User: The target is a TetR family transcriptional regulator from Mycobacterium.

Target sequence: MSNVLDAISTEHRPVIEQELENRNPALFDELRRTEKPTNEQSDAVIDLLSDALMKTFGPDWVPNDYGLKIERAIDAYLETWPIYR

Starting nanobody, numbered sequentially: EVQLLESGGGEVQPGGSLRLSCAASGFAVEYYSVSWYRQAPGKQREWVSTINFLGMTKYAESVKGRFTISRDNAKNTLYLQMSSLRAEDTAVYYCARAKTVLFLPSDEDGVDVWGQGTLVTVKP

Co-folded model of the target and the binder:
Amino acid sequence: MSNVLDAISTEHRPVIEQELENRNPALFDELRRTEKPTNEQSDAVIDLLSDALMKTFGPDWVPNDYGLKIERAIDAYLETWPIYR
Amino acid sequence: EVQLLESGGGEVQPGGSLRLSCAASGFAVEYYSVSWYRQAPGKQREWVSTINFLGMTKYAESVKGRFTISRDNAKNTLYLQMSSLRAEDTAVYYCARAKTVLFLPSDEDGVDVWGQGTLVTVKP
Repeated sequence: MSNVLDAISTEHRPVIEQELENRNPALFDELRRTEKPTNEQSDAVIDLLSDALMKTFGPDWVPNDYGLKIERAIDAYLETWPIYR
Repeated sequence: EVQLLESGGGEVQPGGSLRLSCAASGFAVEYYSVSWYRQAPGKQREWVSTINFLGMTKYAESVKGRFTISRDNAKNTLYLQMSSLRAEDTAVYYCARAKTVLFLPSDEDGVDVWGQGTLVTVKP
């Protein structure tokens, strides 16, 4: 079974999995059992990644190297799993 | 289908104010970098302002202190509050969505969705 995370680019998947495992392992388990995320699950992933990204900022909107990885992972997630309103 | 629809343009006297709206559909405005651009007659389209998905804002030097970008996530709508309007602000104003969530497009290459535009005319 292909889960939510399997659909994400292999380049960007590891940082998403790492943040999920460290910060919300229950959501990580849910996404590994699900083929498509709900809007609520996707909101939770983006909120978690955004929180991690904010911790990487220096002055003037400049994230560190890890923050750039997170930003690109957010882009990859939303490309794979758009959130519709 | 991803769409952006601008409204709120019109005629205004110098020193006046207008509020532009950009209704988004097909995506959640809160998760993208969204911008206003403008194009005056006979000129290239130029960047005006951006709000990124974290809520950080930037402005072109020509509009700082006079324009305010904002969004209403519940209405999925981007706004541009314009005040102290000048003749040089006369242009068609476009709403735009960037390709990346932190993108701060100083030029058009980073835009993946454009609106149709709304005309702002500052009369003498």

All structures and outcomes here are computed, not measured in experiments.

The first step is Y31R in the binder's CDR1, where Tyr31 hydrogen-bonds to the target's Asp43 and rests against Ile46 and Ile83. What happens to binding?

Advisor: Predicted binding improves, and this becomes the running best. Arg31 keeps those neighbours and forms salt bridges with the target's Asp43 and Asp47. Its broad guanidinium group probably suits this acidic pair, despite the target's positive Arg85 nearby.

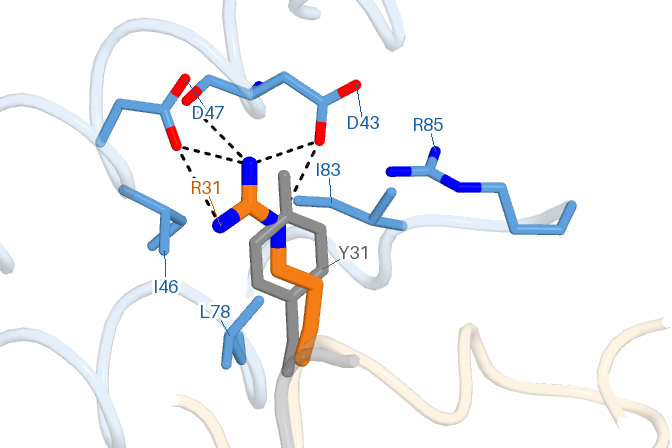
Y31R is shown with the old side chain gray, the new one orange and target residues, including Asp43 and Asp47, blue. Here and below, any dashes link polar atoms that lie close in one sampled model; the discussion ignores those that don't recur across predictions.

User: Pro105 in CDR3 has no lasting target contact. Would P105G tighten or loosen the grip?

Advisor: It is predicted to tighten it, so Gly105 is carried forward. Glycine makes no lasting contact either, and the binder's Arg31 and Phe53 lose some packing, so the contacts don't explain the gain. A more flexible loop may settle more easily.

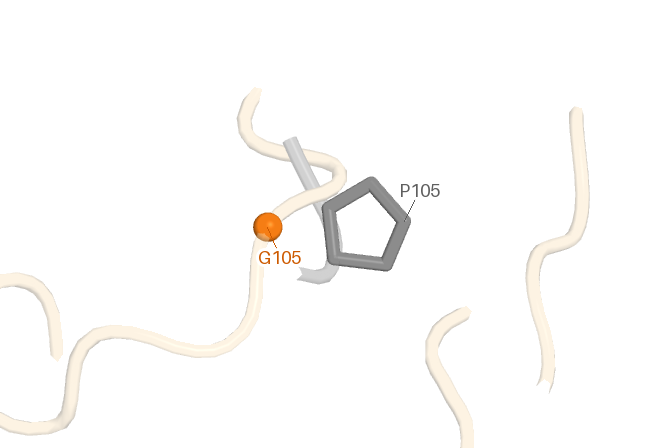
P105G is shown with no target residue close enough to draw.

User: Leu54 in CDR2 lies against the target's Met54 and Phe57. Is binding gained or reduced with L54Y?

Advisor: Greatly reduced, in the prediction, so leucine stays. Tyrosine adds contacts with the target's Ser50 and Leu53, including a hydrogen bond to the Ser50 backbone, but the binder's Phe53 loses the target's Ile74. The larger ring may displace its neighbour.

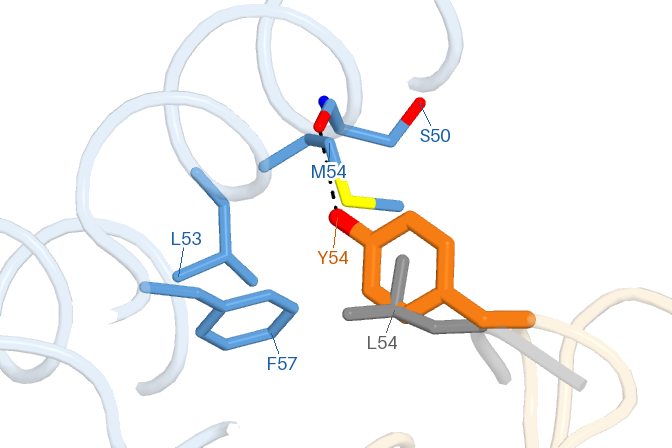
L54Y is shown with the target's Ser50, Leu53, Met54 and Phe57.

User: The binder's Arg31 pairs with the target's Asp43 and Asp47. Can you tell me whether R31V improves or worsens binding?

Advisor: It worsens predicted binding sharply and is dropped. No reliable bound arrangement emerges, so there are no contacts to interpret. Short, nonpolar valine presumably cannot replace the salt bridges.

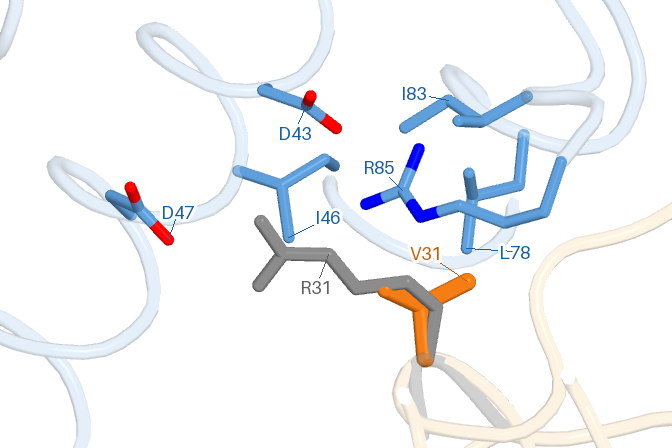
R31V is shown with the target's Asp43, Ile46 and Asp47.

User: Tyr32 in CDR1 leans on the target's Leu78. What happens when the binder carries Y32Q?

Advisor: Binding is expected to improve, and Gln32 joins Arg31 and Gly105 in the running best. Glutamine only grazes Leu78, so no new contact accounts for this. A smaller polar side chain may sit more comfortably here.

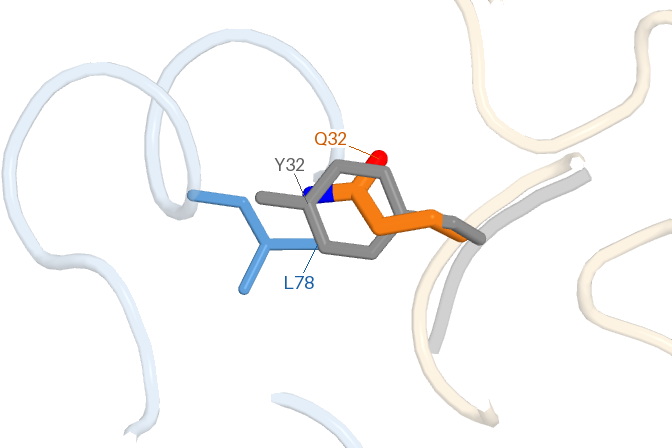
Y32Q is shown beside the target's Leu78.

User: Leu102 in CDR3 contacts the target's Leu53 and Glu71. Would L102Y tighten or loosen the grip?

Advisor: Loosen it, as modelled, so leucine remains. Tyrosine keeps Glu71 but trades Leu53 for the target's Arg72. Nearby binder residues gain some contacts, while Phe53 loses the target's Ile46 and Ser50. The ring probably fits leucine's space poorly and shifts the surrounding packing.

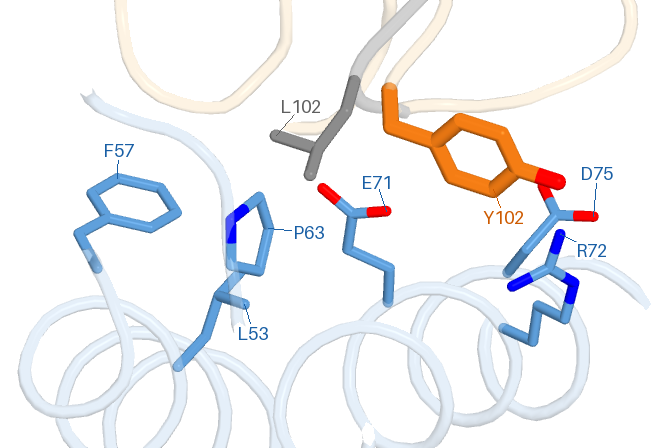
L102Y is shown with the target's Leu53, Glu71 and Arg72.

User: Besides its salt bridges, the binder's Arg31 touches the target's Ile46. Is binding gained or reduced with R31H?

Advisor: Predicted binding is reduced, and arginine stays. Histidine hydrogen-bonds to the target's Asp43 and touches Ile46 and Ile83, but forms no salt bridge. Shorter and mostly neutral, it probably cannot engage both aspartates. The binder's Glu30 also ends up near the like-charged Asp43.

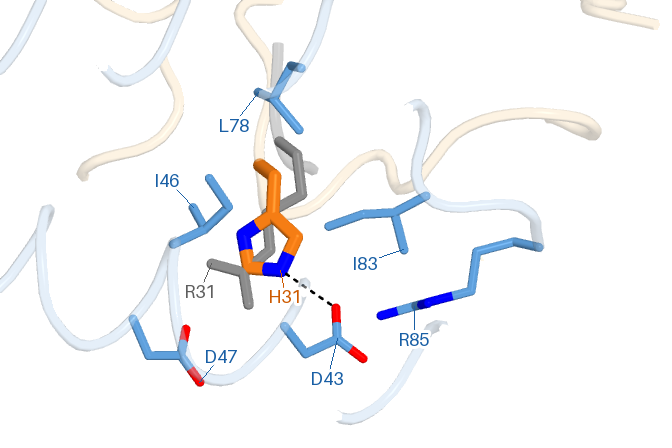
R31H is shown with the target's Asp43, Ile46 and Ile83.

User: Does R31Y, restoring tyrosine where the binder's arginine bridges the target's aspartates, improve or worsen binding?

Advisor: It worsens computed binding greatly and is not kept. Tyrosine again hydrogen-bonds to the target's Asp43 and meets Ile46 and Ile83. Losing arginine's hold on the acidic pair is the likely cost, consistent with the first step.

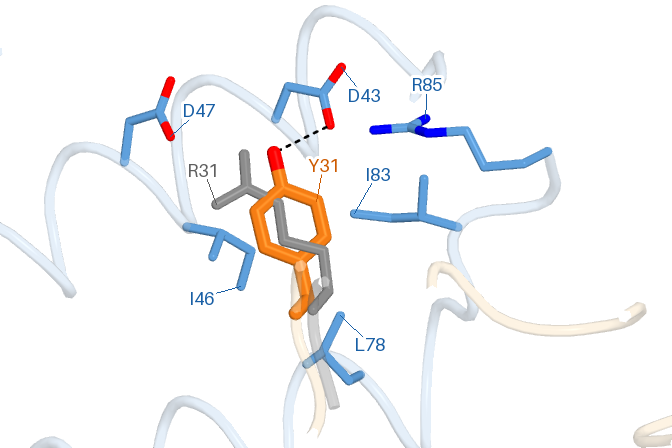
R31Y is shown with the target's Asp43, Asp47 and Ile83.

User: Gly26 in CDR1 just brushes the target's Pro82 and Tyr84. What happens to binding with G26N?

Advisor: It is predicted to stay about level, so the running best keeps glycine. Asparagine settles against Tyr84, but that contact apparently adds little.

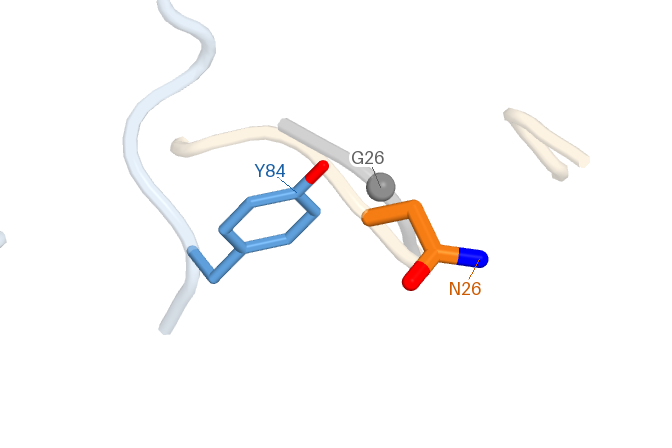
G26N is shown beside the target's Tyr84.

User: The binder's Phe27 only skims the target's Ile83 and Tyr84. Would F27Y tighten or loosen the grip?

Advisor: The modelled grip loosens, so phenylalanine stays. Tyrosine rests on the target's Pro82 and Tyr84, and the binder's Gly26 gains a backbone hydrogen bond with the target's Arg85. These additions don't explain the decline. The hydroxyl might disturb how CDR1 sits.

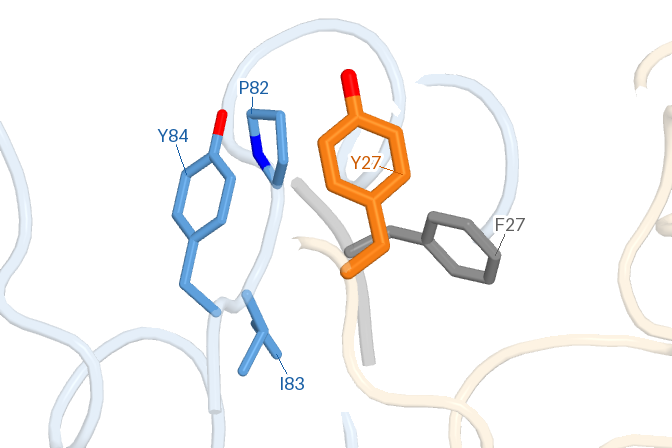
F27Y is shown with the target's Pro82, Ile83 and Tyr84.

User: Thr100 in CDR3 sits against the target's Asp75. Is binding gained or reduced with T100V?

Advisor: Reduced, by prediction, and threonine is retained. Valine makes only faint contact with the target's Glu71 and Asp75. The two side chains are similar in size, so threonine's hydroxyl probably suits this acidic surface better than a methyl group.

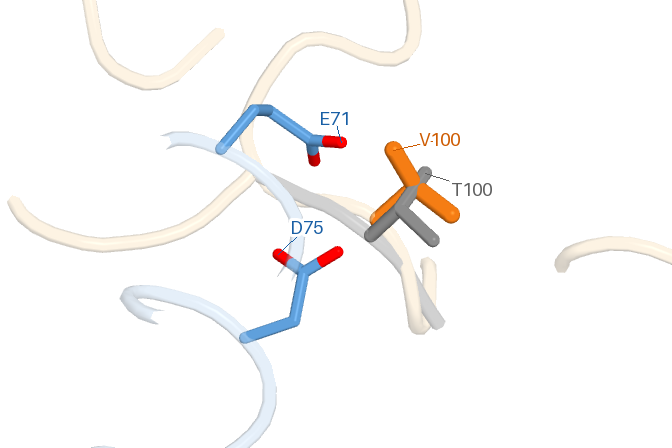
T100V is shown with the target's Glu71 and Asp75.

User: Can you tell me whether R31K, replacing the arginine that meets the target's Asp43, Ile46 and Asp47, improves or worsens binding?

Advisor: It worsens predicted binding substantially, so arginine stays. Lysine keeps both salt bridges and touches the target's Ile46 and Ile83, though the binder's Glu30 now lies near Asp43. The contacts hardly explain so large a loss. Charge alone seems insufficient, and arginine's flat group, with its several hydrogen-bond donors, may matter.

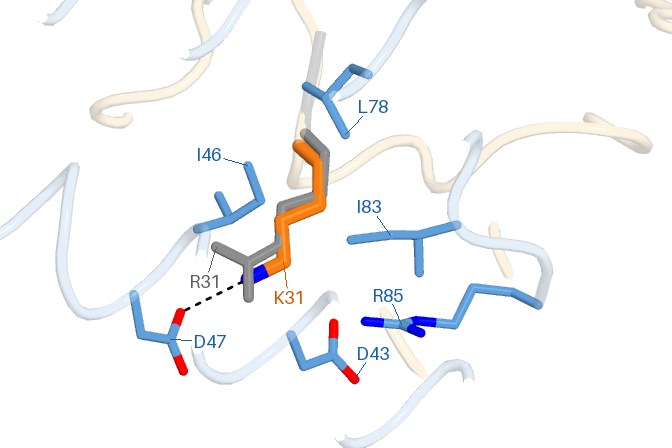
R31K is shown with the target's Asp43, Ile46 and Asp47.

User: Ala28 in CDR1 touches the target's Ile83 and Arg85, and its backbone hydrogen-bonds to that of Ile83. What happens with A28P?

Advisor: Binding is expected to deteriorate badly, so alanine remains. Proline still touches Ile83, but the hydrogen bond disappears, and both this position and the binder's framework Asn76 lose Arg85. Proline has no backbone NH to donate, which is the likely cause.

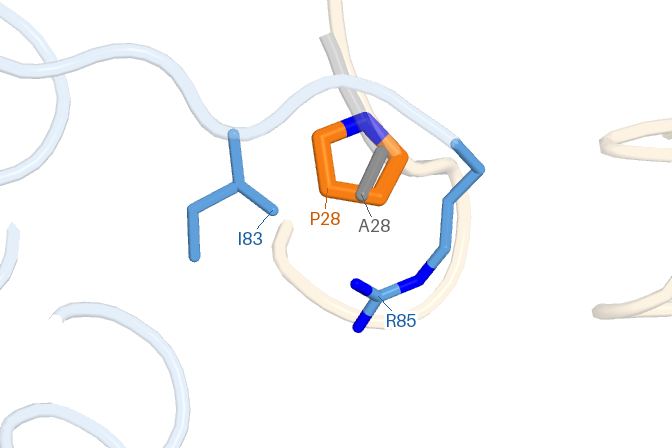
A28P is shown with the target's Ile83 and Arg85.

User: Would R31L, putting leucine where the binder's arginine pairs with the target's aspartates, tighten or loosen the grip?

Advisor: Loosen it greatly, as computed, so it is set aside. Leucine contacts the target's Leu78 and Ile83 instead, and the binder's Ala28 loses its packing against Ile83. Hydrophobic contact apparently cannot make up for leaving the aspartates.

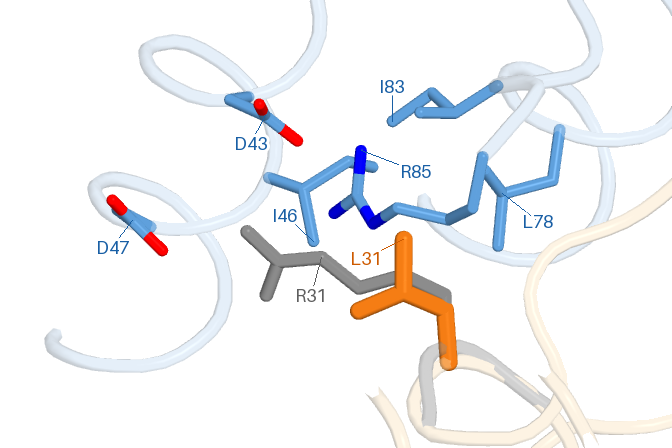
R31L is shown with the target's Asp43, Leu78 and Ile83.

User: Back at the binder's Phe27, in light contact with the target's Ile83 and Tyr84, is binding gained or reduced with F27N?

Advisor: Predicted binding is much reduced, and Phe27 stays. Asparagine only grazes the target's Pro82, Ile83 and Tyr84, while the binder's Ala28 and Asn76 lose their packing against Ile83 and Arg85, respectively. Together with F27Y, this suggests that a nonpolar ring helps hold CDR1 in shape.

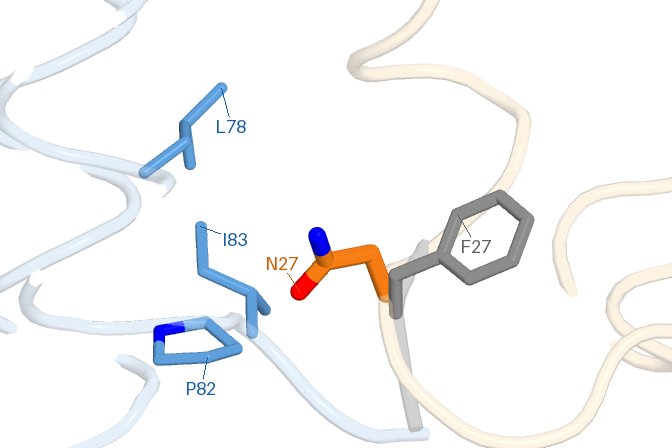
F27N is shown with the target's Leu78, Pro82 and Ile83.

User: The binder's Gln32 scarcely reaches the target's Leu78. Does Q32L improve or worsen binding?

Advisor: It worsens modelled binding severely, so glutamine is kept. Leucine has no persistent target contact, a small change that doesn't explain the drop. Since glutamine also outperforms tyrosine, this position may prefer a flexible polar side chain.

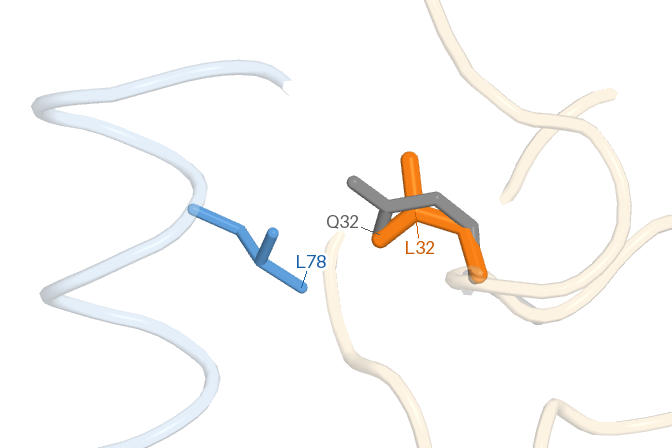
Q32L is shown beside the target's Leu78.

User: What happens when the binder carries R31D, at the arginine facing the target's Asp43 and Asp47?

Advisor: Predicted binding deteriorates steeply, and the substitution is dropped. The binder cannot be placed on the target with confidence. A negative side chain would remove the salt bridges and probably repel both aspartates.

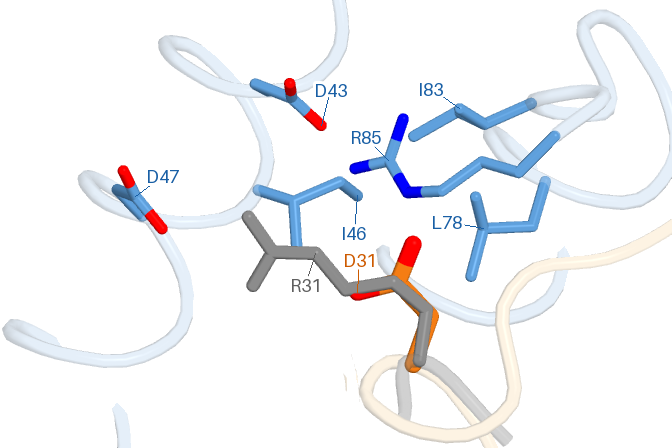
R31D is shown with the target's Asp43, Asp47 and Arg85.

User: The binder's Leu54 still rests on the target's Met54 and Phe57. Would L54Q tighten or loosen the grip?

Advisor: It is expected to loosen it, so leucine stays. Glutamine keeps Phe57 but loses Met54. A polar amide is probably a poorer match for this hydrophobic patch.

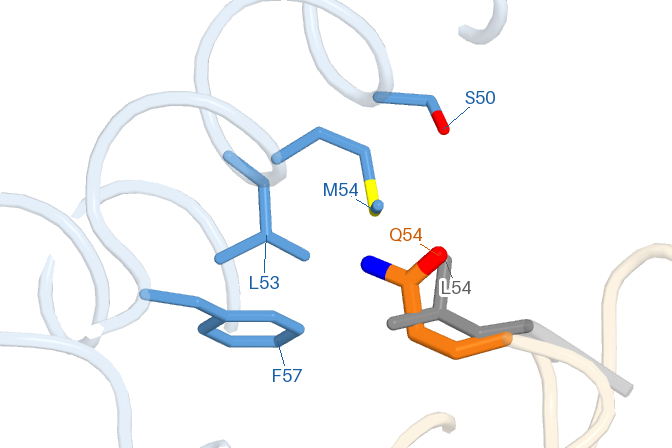
L54Q is shown with the target's Met54 and Phe57.

User: Is binding gained or reduced with L102R, where the binder's leucine meets the target's Leu53 and Glu71?

Advisor: Greatly reduced in the prediction, leaving the running best unchanged. Arginine forms a salt bridge with the target's Glu71 and touches Pro63, but leaves Leu53. As with L102Y, the binder's Phe53 loses the target's Ile46 and Ser50. The charge pair apparently cannot repay the disrupted packing.

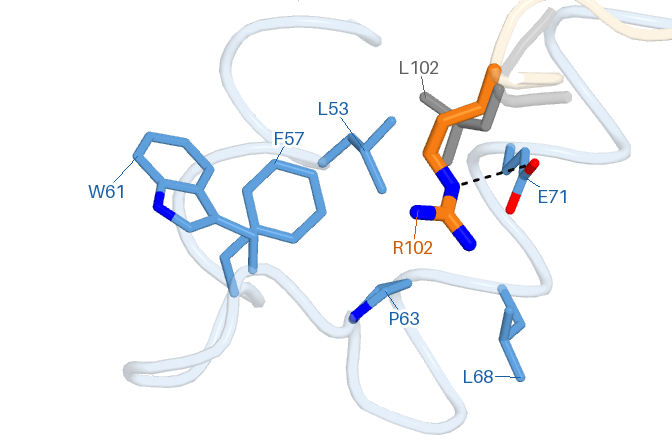
L102R is shown with the target's Leu53, Pro63 and Glu71.

User: Which design ranks highest overall?

Advisor: The one carrying Y31R, Y32Q and P105G. Its predicted binding is far better than the start's, and its interface is modelled with confidence.

Final sequence: EVQLLESGGGEVQPGGSLRLSCAASGFAVERQSVSWYRQAPGKQREWVSTINFLGMTKYAESVKGRFTISRDNAKNTLYLQMSSLRAEDTAVYYCARAKTVLFLGSDEDGVDVWGQGTLVTVKP

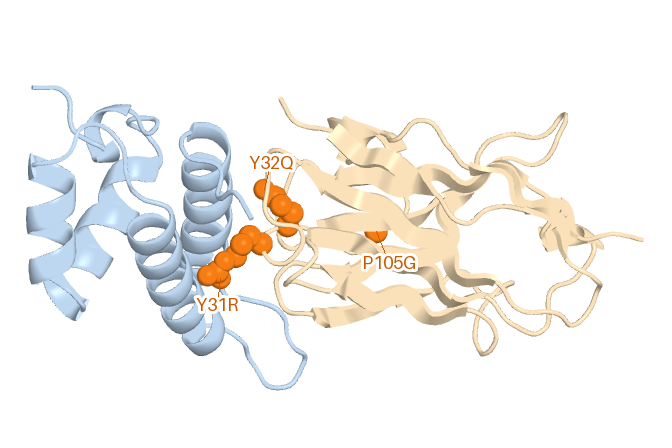
The whole final complex is shown with the target pale blue, the binder pale orange and the side chains that differ from the start as orange spheres.

User: What does this target want from a binder?

Advisor: In CDR1, the predictions favor arginine specifically at 31, facing the target's Asp43 and Asp47. They favor Ala28, whose backbone can bond to the target's Ile83, along with phenylalanine at 27 and glutamine at 32. The binder's Glu30 and Asn76 contact the target's Arg85, though no substitution tests them.

In CDR2 and CDR3, they favor medium-sized hydrophobic side chains: Leu54 against the target's Met54 and Phe57, and Leu102 against its Leu53. The binder's Phe53 and Val101, also untested, cover the target's Ile74. Small, polar Thr100 is preferred beside the target's Asp75, and glycine over proline at binder position 105.

The predictions disfavor proline at 28, bulkier or polar residues at 54 and 102, and every alternative tried at 31, even lysine. They also argue against adding a hydrogen bond or salt bridge at the expense of the hydrophobic packing around the binder's Phe53.